Researcher: A glutamate stands out at this site on the co-chaperonin GroES, a charged side chain on a strand right beside a patch of hydrophobic ones. The binder is a nanobody, and both chains are numbered sequentially, with no antibody scheme.

The target is: MQNLKPLGDRVVIEPSPKEKQTKSGIVIPDTAEGKPMEGKIIAIGPGRLNEKGERVPMSVKVGDIVLFKKYGPEEFESEGVKYLVAEEGDLIAVVS

The starting binder is: EVQLVESGGGLVQAGGSLRLSCVASGITENSYTMAWYRQPPGNERDWVATIDYGTIKYADSVKGRFTVSRDNAKNTLYLQMNSLEPEDTATYYCWDRFYQIWGQGTLVTVSS

Predicted structure:
């Protein structure tokens, strides 16, 4: 897998695995509309450009555990690896 | 600094077995996702297997012959390779998603 370097204010998130299952092995369904999910930031972009062409500093850093809405990030899987790429604005909170 | 070091490669006859190790050093946080790749001589690097937390996935070409395991206490990822074939000849690399790093590789040569 190639290493990802997000652009702008994007971040790459390593999602937490879902661990709860029903008796039949079915994962508990996602809530409609935005029950927060948790993941770890593994890469951050340099920040968005403002109207003056200046970088706006990112509010998160690599290693942060963040909450985000289920359907906010772009999701893809390649070679058995699941990636989530989100904009900073799709993040809800850093979990201390 | 974080480093991955593969070991266990060598020369083996077809039908034989090898166990590769990938030791992570300098880490401050455990990774959920690591993978094995291989680069045959003169070819592009191919995906072999991924461990993502509790889930392991394999490339079709190695399924049933290769087994991934992990010892978190030793920060070591393993690749058990059985029923080796000449087309398994390659330099084998481990990769860590969180640190986004590769090891230096270990050469496996399978003779017919």
């Amino acid at each position: 897998m190639q290493n990802l370097k997000p652009l702008g204010d994007r971040v790459v998130i390593e999602p937490s695995p879902k661990e709860k299952q029903t008796k039949s092995g079915i994962v508990i369904p996602d809530t409609a509309e935005g029950k927060p999910m948790e993941g770890k930031i593994i890469a951050i972009g340099p920040g968005r450009l403002n109207e003056k062409g200046e970088r706006v500093p990112m509010s998160v850093k690599v290693g942060d555990i963040v909450l985000f809405k289920k359907y906010g990030p772009e999701e893809f899987e390649s070679e058995g690896v699941k990636y989530l790429v989100a904009e900073e604005g799709d993040l809800i909170a850093v979990v201390s | 600094e974080v480093q991955l070091v593969e070991s266990g490669g060598g020369l083996v006859q077809a039908g034989g077995s090898l166990r590769l190790s990938c030791v992570a050093s300098g880490i401050t946080e455990n990774s959920y996702t690591m993978a094995w790749y291989r680069q045959p001589p003169g070819n592009e690097r191919d995906w072999v297997a991924t461990i993502d937390y509790g889930t392991i996935k394999y490339a079709d070409s190695v399924k049933g012959r290769f087994t991934v395991s992990r010892d978190n206490a030793k920060n070591t990822l393993y690749l058990q390779m059985n029923s080796l074939e000449p087309e398994d000849t390659a330099t084998y690399y481990c990769w860590d998603r969180f640190y986004q790093i590769w090891g230096q590789g270990t050469l496996v040569t399978v003779s017919s």

How do they meet?

Modeller: That glutamate is the target's E14, near I42 and V81. The binder's CDR3 covers this area and reaches the target's N-terminus, while CDR2 and framework residues meet the target loop containing E79 and G80. Every structure and binding effect here is a computed prediction, never a measurement. Each candidate is compared with the reference, the best design so far.

Researcher: Does F98Y, in CDR3, leave the binder binding better or worse than the reference?

Modeller: Worse, by prediction. F98 rests against the target's K40, I42 and G63, whereas the tyrosine candidate has no reliable modelled placement. The added hydroxyl may be hard to accommodate, but that is an inference.

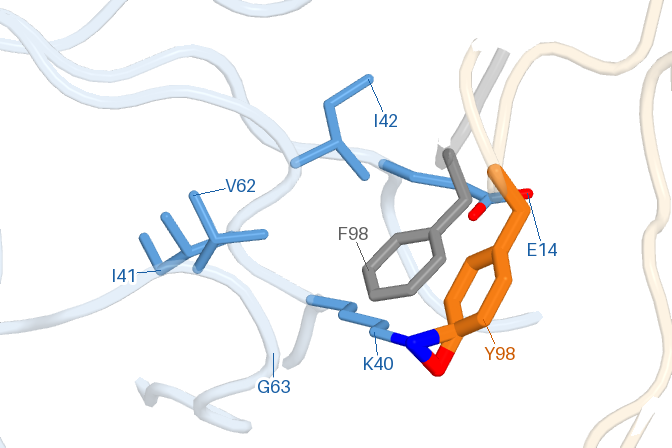
F98Y near the target's K40, I42 and G63, with the old side chain gray, the new one orange and target residues blue. Each close-up shows one of several predicted models, with close polar atoms joined by dashes; a bond that most other predictions lack is treated as absent in the text.

Researcher: Is it correct that W95L, also in CDR3, outperforms the reference?

Modeller: No, it is predicted to underperform. W95 lies against the target's M1 and V81 and hydrogen-bonds to N3. Leucine is smaller and has no side-chain donor, which may be why this complex cannot be placed with confidence.

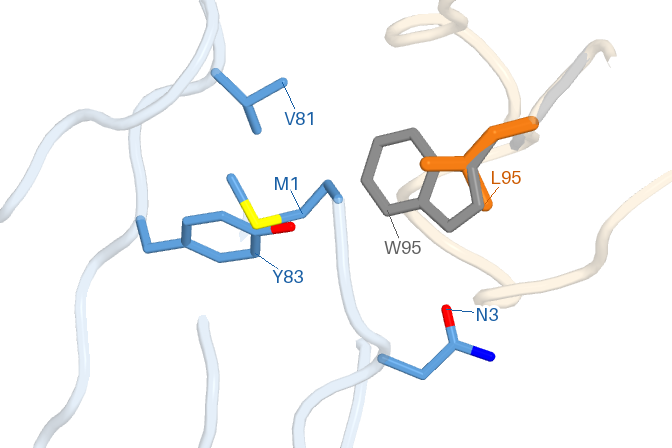
W95L laid onto the earlier design's pose, with the target's M1, N3 and V81.

Researcher: Is R97F, in the same loop, tolerated without loss of affinity?

Modeller: Yes, and predicted affinity even improves, so it becomes the reference. R97 touches the target's E14, I42 and V81, with a salt bridge to E14 and a hydrogen bond to the K82 backbone. Phenylalanine gives up both bonds but keeps contact with E14, I42 and V81 and adds L4 and Y83, suggesting that hydrophobic coverage is worth more here.

Elsewhere, the binder's T33 gains hydrogen bonds to the target's E14, its Y53 no longer rests on the target's E19, and its K57 comes near the target's similarly charged K82.

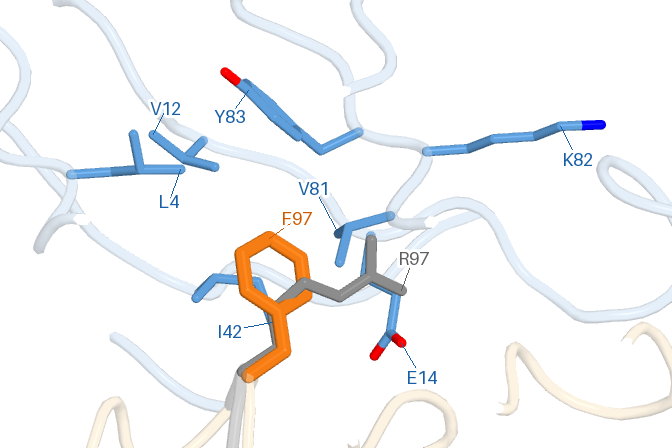
R97F among the target's L4, E14, I42, V81 and Y83.

Researcher: With T33R, in CDR1, does the binder hold the target more or less tightly than the reference does?

Modeller: Far less tightly, in the prediction. T33 hydrogen-bonds to the target's E14 and K20 and sits against V81. Arginine might pair with E14 in principle, but no dependable pose emerges. Its length may crowd a spot that suits a small polar residue.

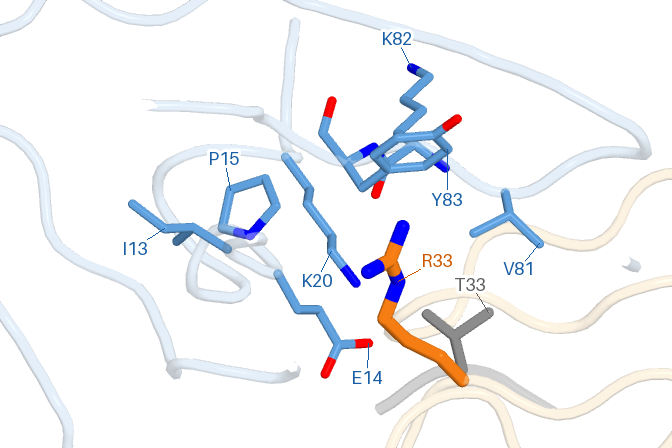
T33R laid onto the earlier design's pose, with the target's E14, K20 and V81.

Researcher: Would it be correct to say that F97Y beats the reference?

Modeller: No, it is expected to underperform by a wide margin. F97 nestles among the target's L4, E14, I42, V81 and Y83, while the tyrosine candidate's position is uncertain. Burying a hydroxyl in mostly hydrophobic surroundings is probably costly.

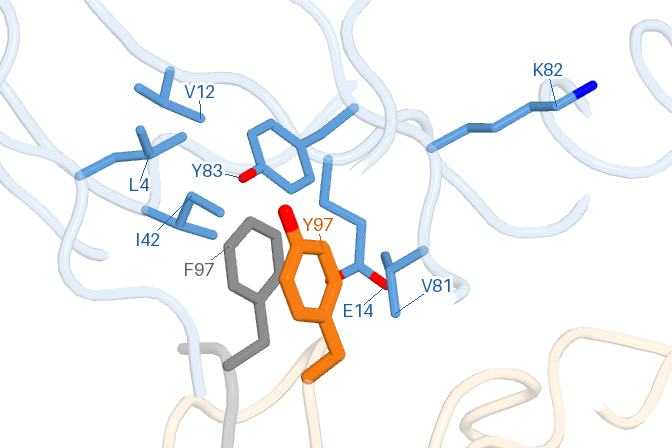
F97Y with the target's L4, E14, I42, V81 and Y83.

Researcher: Can the binder take F98S without losing affinity?

Modeller: Yes, with predicted affinity about unchanged, and the reference stays. Serine trades the ring's contacts with the target's K40, I42, V62 and G63 for a hydrogen bond to E14. The binder's Q100 also loses its bond to the target's L4 backbone. The new bond may compensate, and the ring appears dispensable.

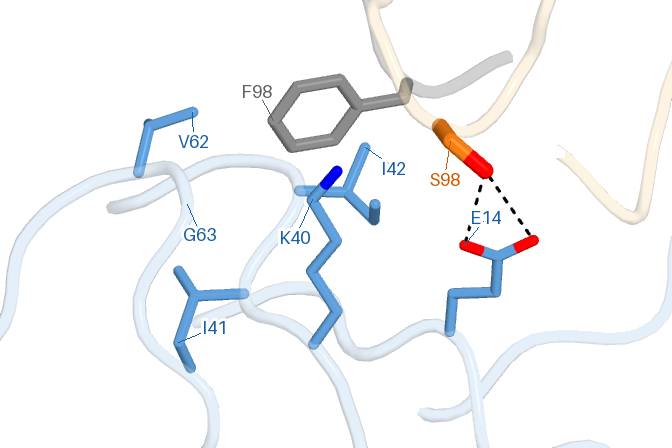
F98S with the target's E14, K40, I42, V62 and G63.

Researcher: Tell me whether F98L binds better or worse than the reference.

Modeller: Worse, as modelled. Of the ring's target partners, leucine keeps only K40, dropping I42, V62 and G63. Unlike serine, it offers no hydrogen bond in exchange, which may account for the difference.

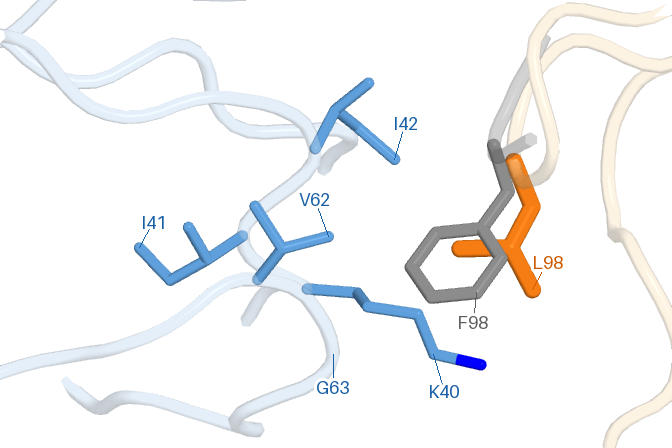
F98L beside the target's K40, I42, V62 and G63.

Researcher: Is it correct that Y32E, in CDR1, outperforms the reference?

Modeller: Correct, it is predicted to, and it joins R97F in the new reference. Y32 leans on the target's E14 and P17, whereas glutamate only grazes E14 and K40, and the binder's T33 loses its backbone bond to E14. Attraction to K40 is conceivable, but these contacts don't explain the gain.

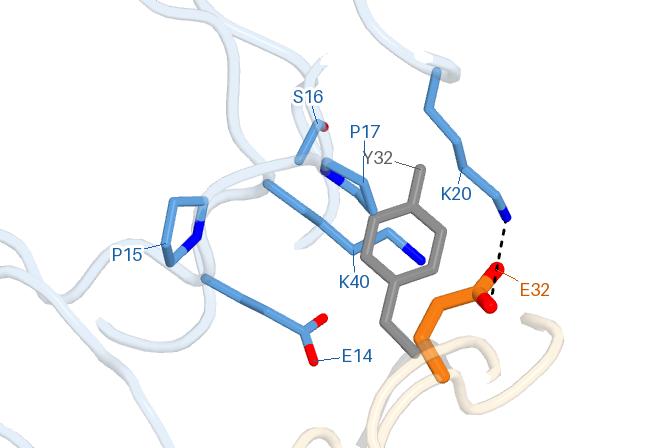
Y32E near the target's E14, P17 and K40.

Researcher: Is K57H, in CDR2, tolerated?

Modeller: No, predicted affinity falls. K57 forms a salt bridge with the target's E77, though it also lies near the positive K82. Histidine, shorter and mostly neutral, just touches G80, which seemingly does not repay what is lost.

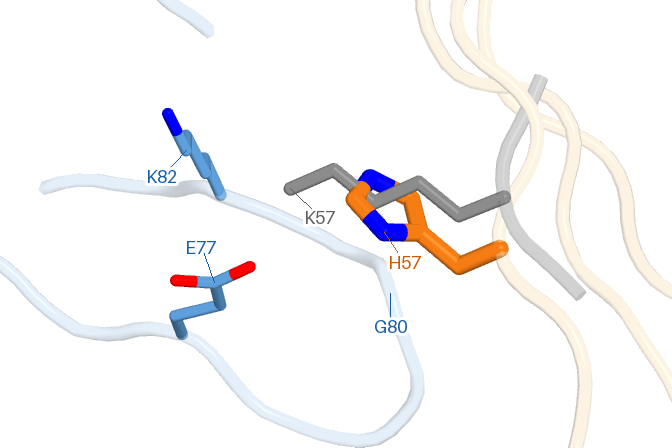
K57H with the target's E77, G80 and K82.

Researcher: Does the T33I candidate bind more strongly or more weakly than the reference?

Modeller: It is computed to bind more weakly. Isoleucine touches the target's E14 and V81 but cannot make threonine's hydrogen bond to E14. The binder's F97 also loses touch with E14, while its D52 gains a salt bridge to the target's K20. Together with the arginine result, this suggests that a compact side chain with a hydroxyl suits position 33.

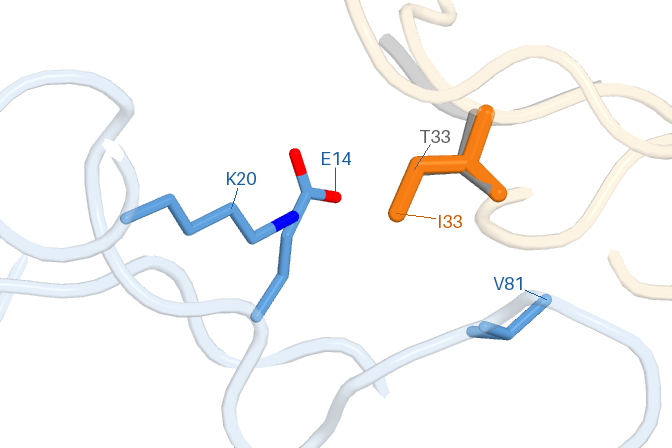
T33I with the target's E14, K20 and V81.

Researcher: Is it fair to say that Q100I, in CDR3, outperforms the reference?

Modeller: No, it is predicted to fall far short. Q100 lies along the target's N3 and L4 and hydrogen-bonds to the L4 backbone. The isoleucine candidate has no trustworthy pose, so a branched, nonpolar side chain may fit poorly there. The bond alone is unlikely to explain it, since F98S loses that too.

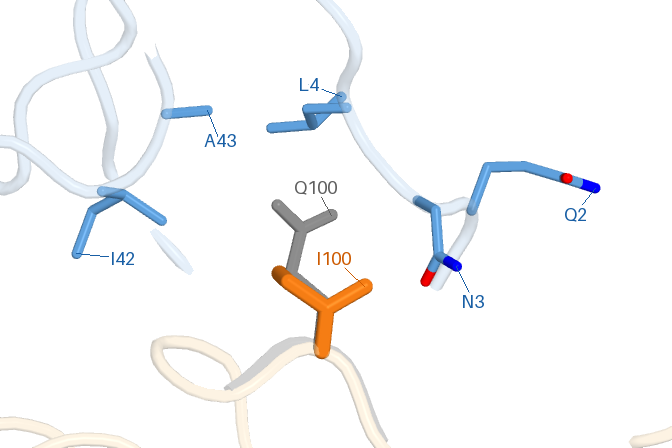
Q100I laid onto the earlier design's pose, with the target's Q2, N3 and L4.

Researcher: Is D52Q, in CDR2, tolerated without loss of affinity?

Modeller: Yes, and predicted affinity improves greatly, making Y32E/D52Q/R97F the reference. D52 holds a negative charge close to the target's E14. Glutamine is neutral and longer, lies against the target's K82 and hydrogen-bonds to its backbone. Both the relieved repulsion and the new contact probably help, though one edit cannot separate them.

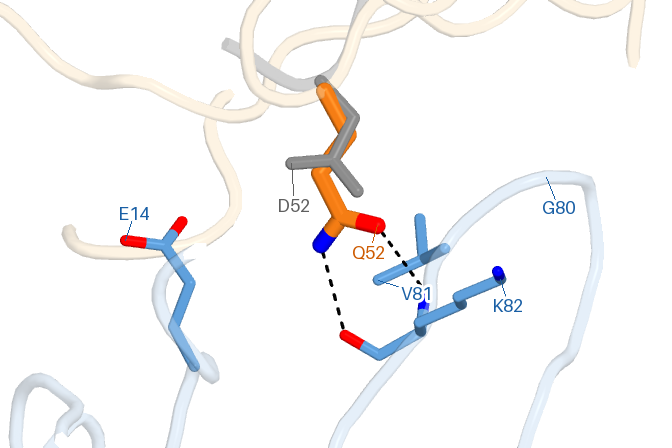
D52Q with the target's E14, V81 and K82.

Researcher: Tell me whether the F97S candidate binds the target better or worse than the reference.

Modeller: Much worse, according to the prediction. Serine hydrogen-bonds to the target's Y83 but gives up the ring's close fit with L4, E14, I42, V81 and Y83. The binder's Q100 also loses its bond to the L4 backbone. The hydrophobic patch is presumably left unfilled.

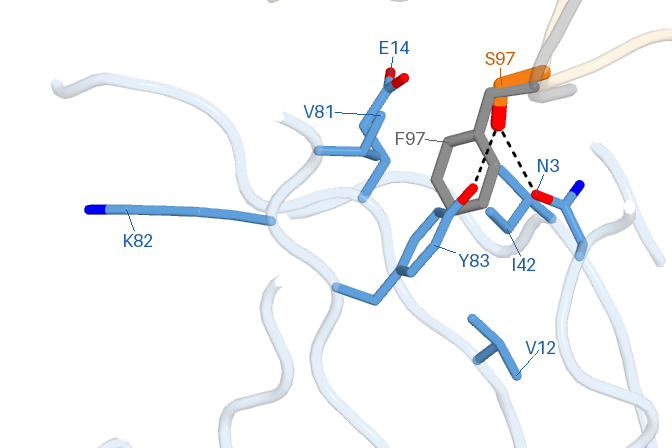
F97S with the target's E14, I42, V81 and Y83.

Researcher: Is it correct that K57Y outperforms the reference?

Modeller: No, predicted performance is on par, so K57 stays. Tyrosine keeps lysine's contact with the target's G80 and loses both the salt bridge to E77 and the repulsion from K82. Those may cancel. Histidine makes the same contact yet fares worse in an earlier reference, a difference the contacts leave unexplained.

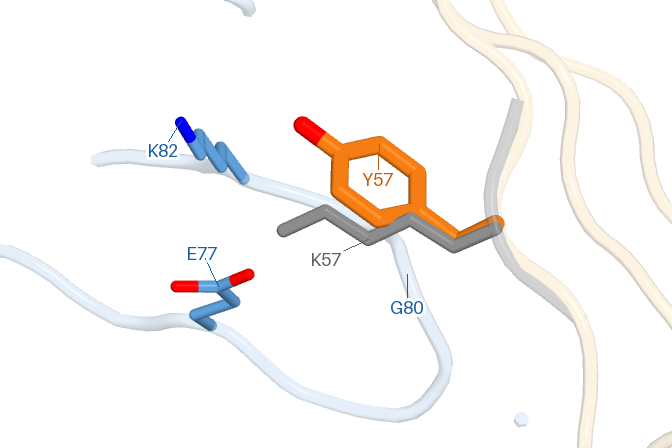
K57Y with the target's E77, G80 and K82.

Researcher: Does the current reference tolerate F98L?

Modeller: Yes, with computed affinity about the same, so it is not carried forward. With Y32E/D52Q present, leucine reaches the target's I42 as well as K40, though it still misses V62 and G63. Keeping I42 may be why it now costs little, a reminder that an edit's effect can depend on the rest of the binder.

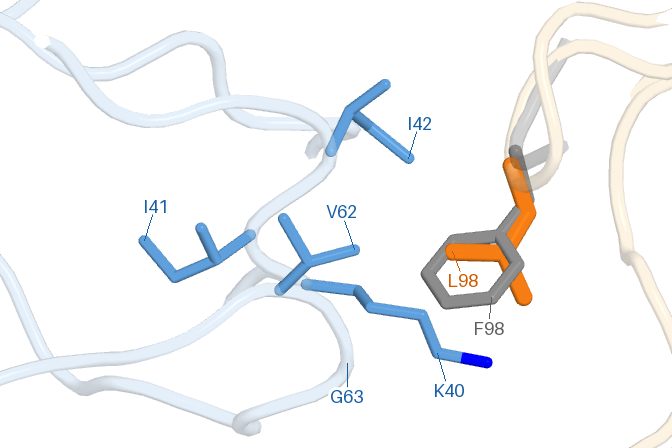
F98L against the target's K40, I42, V62 and G63.

Researcher: Tell me whether F97R, which restores the starting residue, binds better or worse.

Modeller: Far worse, by prediction. Of the ring's target partners, arginine keeps only I42, and its original salt bridge with E14 does not return. The binder's Q100 shifts its hydrogen bond from the target's L4 backbone to N3. Again, this patch seems to prefer a nonpolar ring.

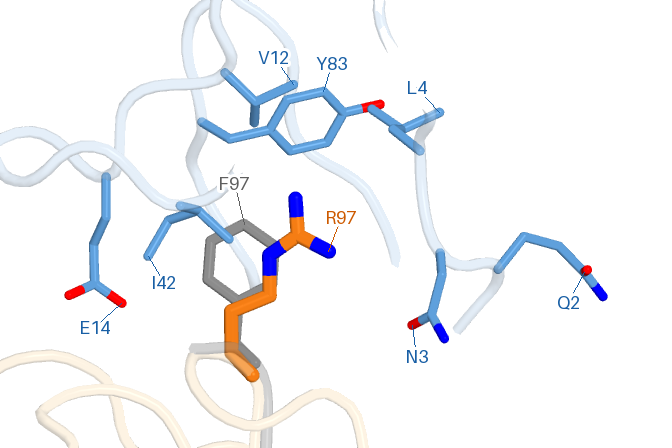
F97R with the target's N3, L4, E14, I42 and Y83.

Researcher: Which design is best overall?

Modeller: Y32E/D52Q/R97F, which has a confidently modelled interface and is predicted to bind far better than the start.

Its sequence is: EVQLVESGGGLVQAGGSLRLSCVASGITENSETMAWYRQPPGNERDWVATIQYGTIKYADSVKGRFTVSRDNAKNTLYLQMNSLEPEDTATYYCWDFFYQIWGQGTLVTVSS

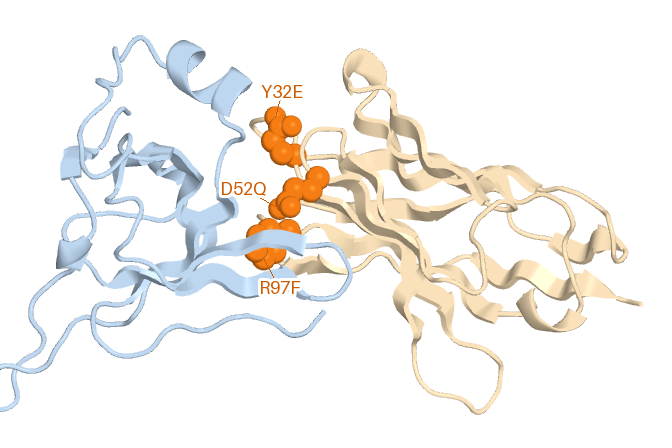
The final complex, with the target pale blue, the binder pale orange and the side chains changed by Y32E/D52Q/R97F as orange spheres.

Researcher: What does this target want from a binder?

Modeller: The predictions favor phenylalanine at binder position 97, filling the target's L4, I42, V81 and Y83 patch. Around the target's E14, they favor a small hydrogen-bonding threonine at 33 and a neutral glutamine at 52 that reaches the target's K82 backbone. They also prefer glutamate to tyrosine at 32, for unclear reasons.

At the target's N-terminus, they favor keeping the binder's broad W95 and polar Q100. The binder's Y37, W47 and T50 hold the target's E79 loop, and its E29 pairs with the target's K40, but these are untested. Binder positions 57 and 98 are more forgiving, although nothing tried improves on lysine and phenylalanine.

The predictions argue against hydroxyls or a positive charge at 97, aspartate at 52, larger residues at 33, leucine at 95, isoleucine at 100, histidine at 57 and tyrosine at 98.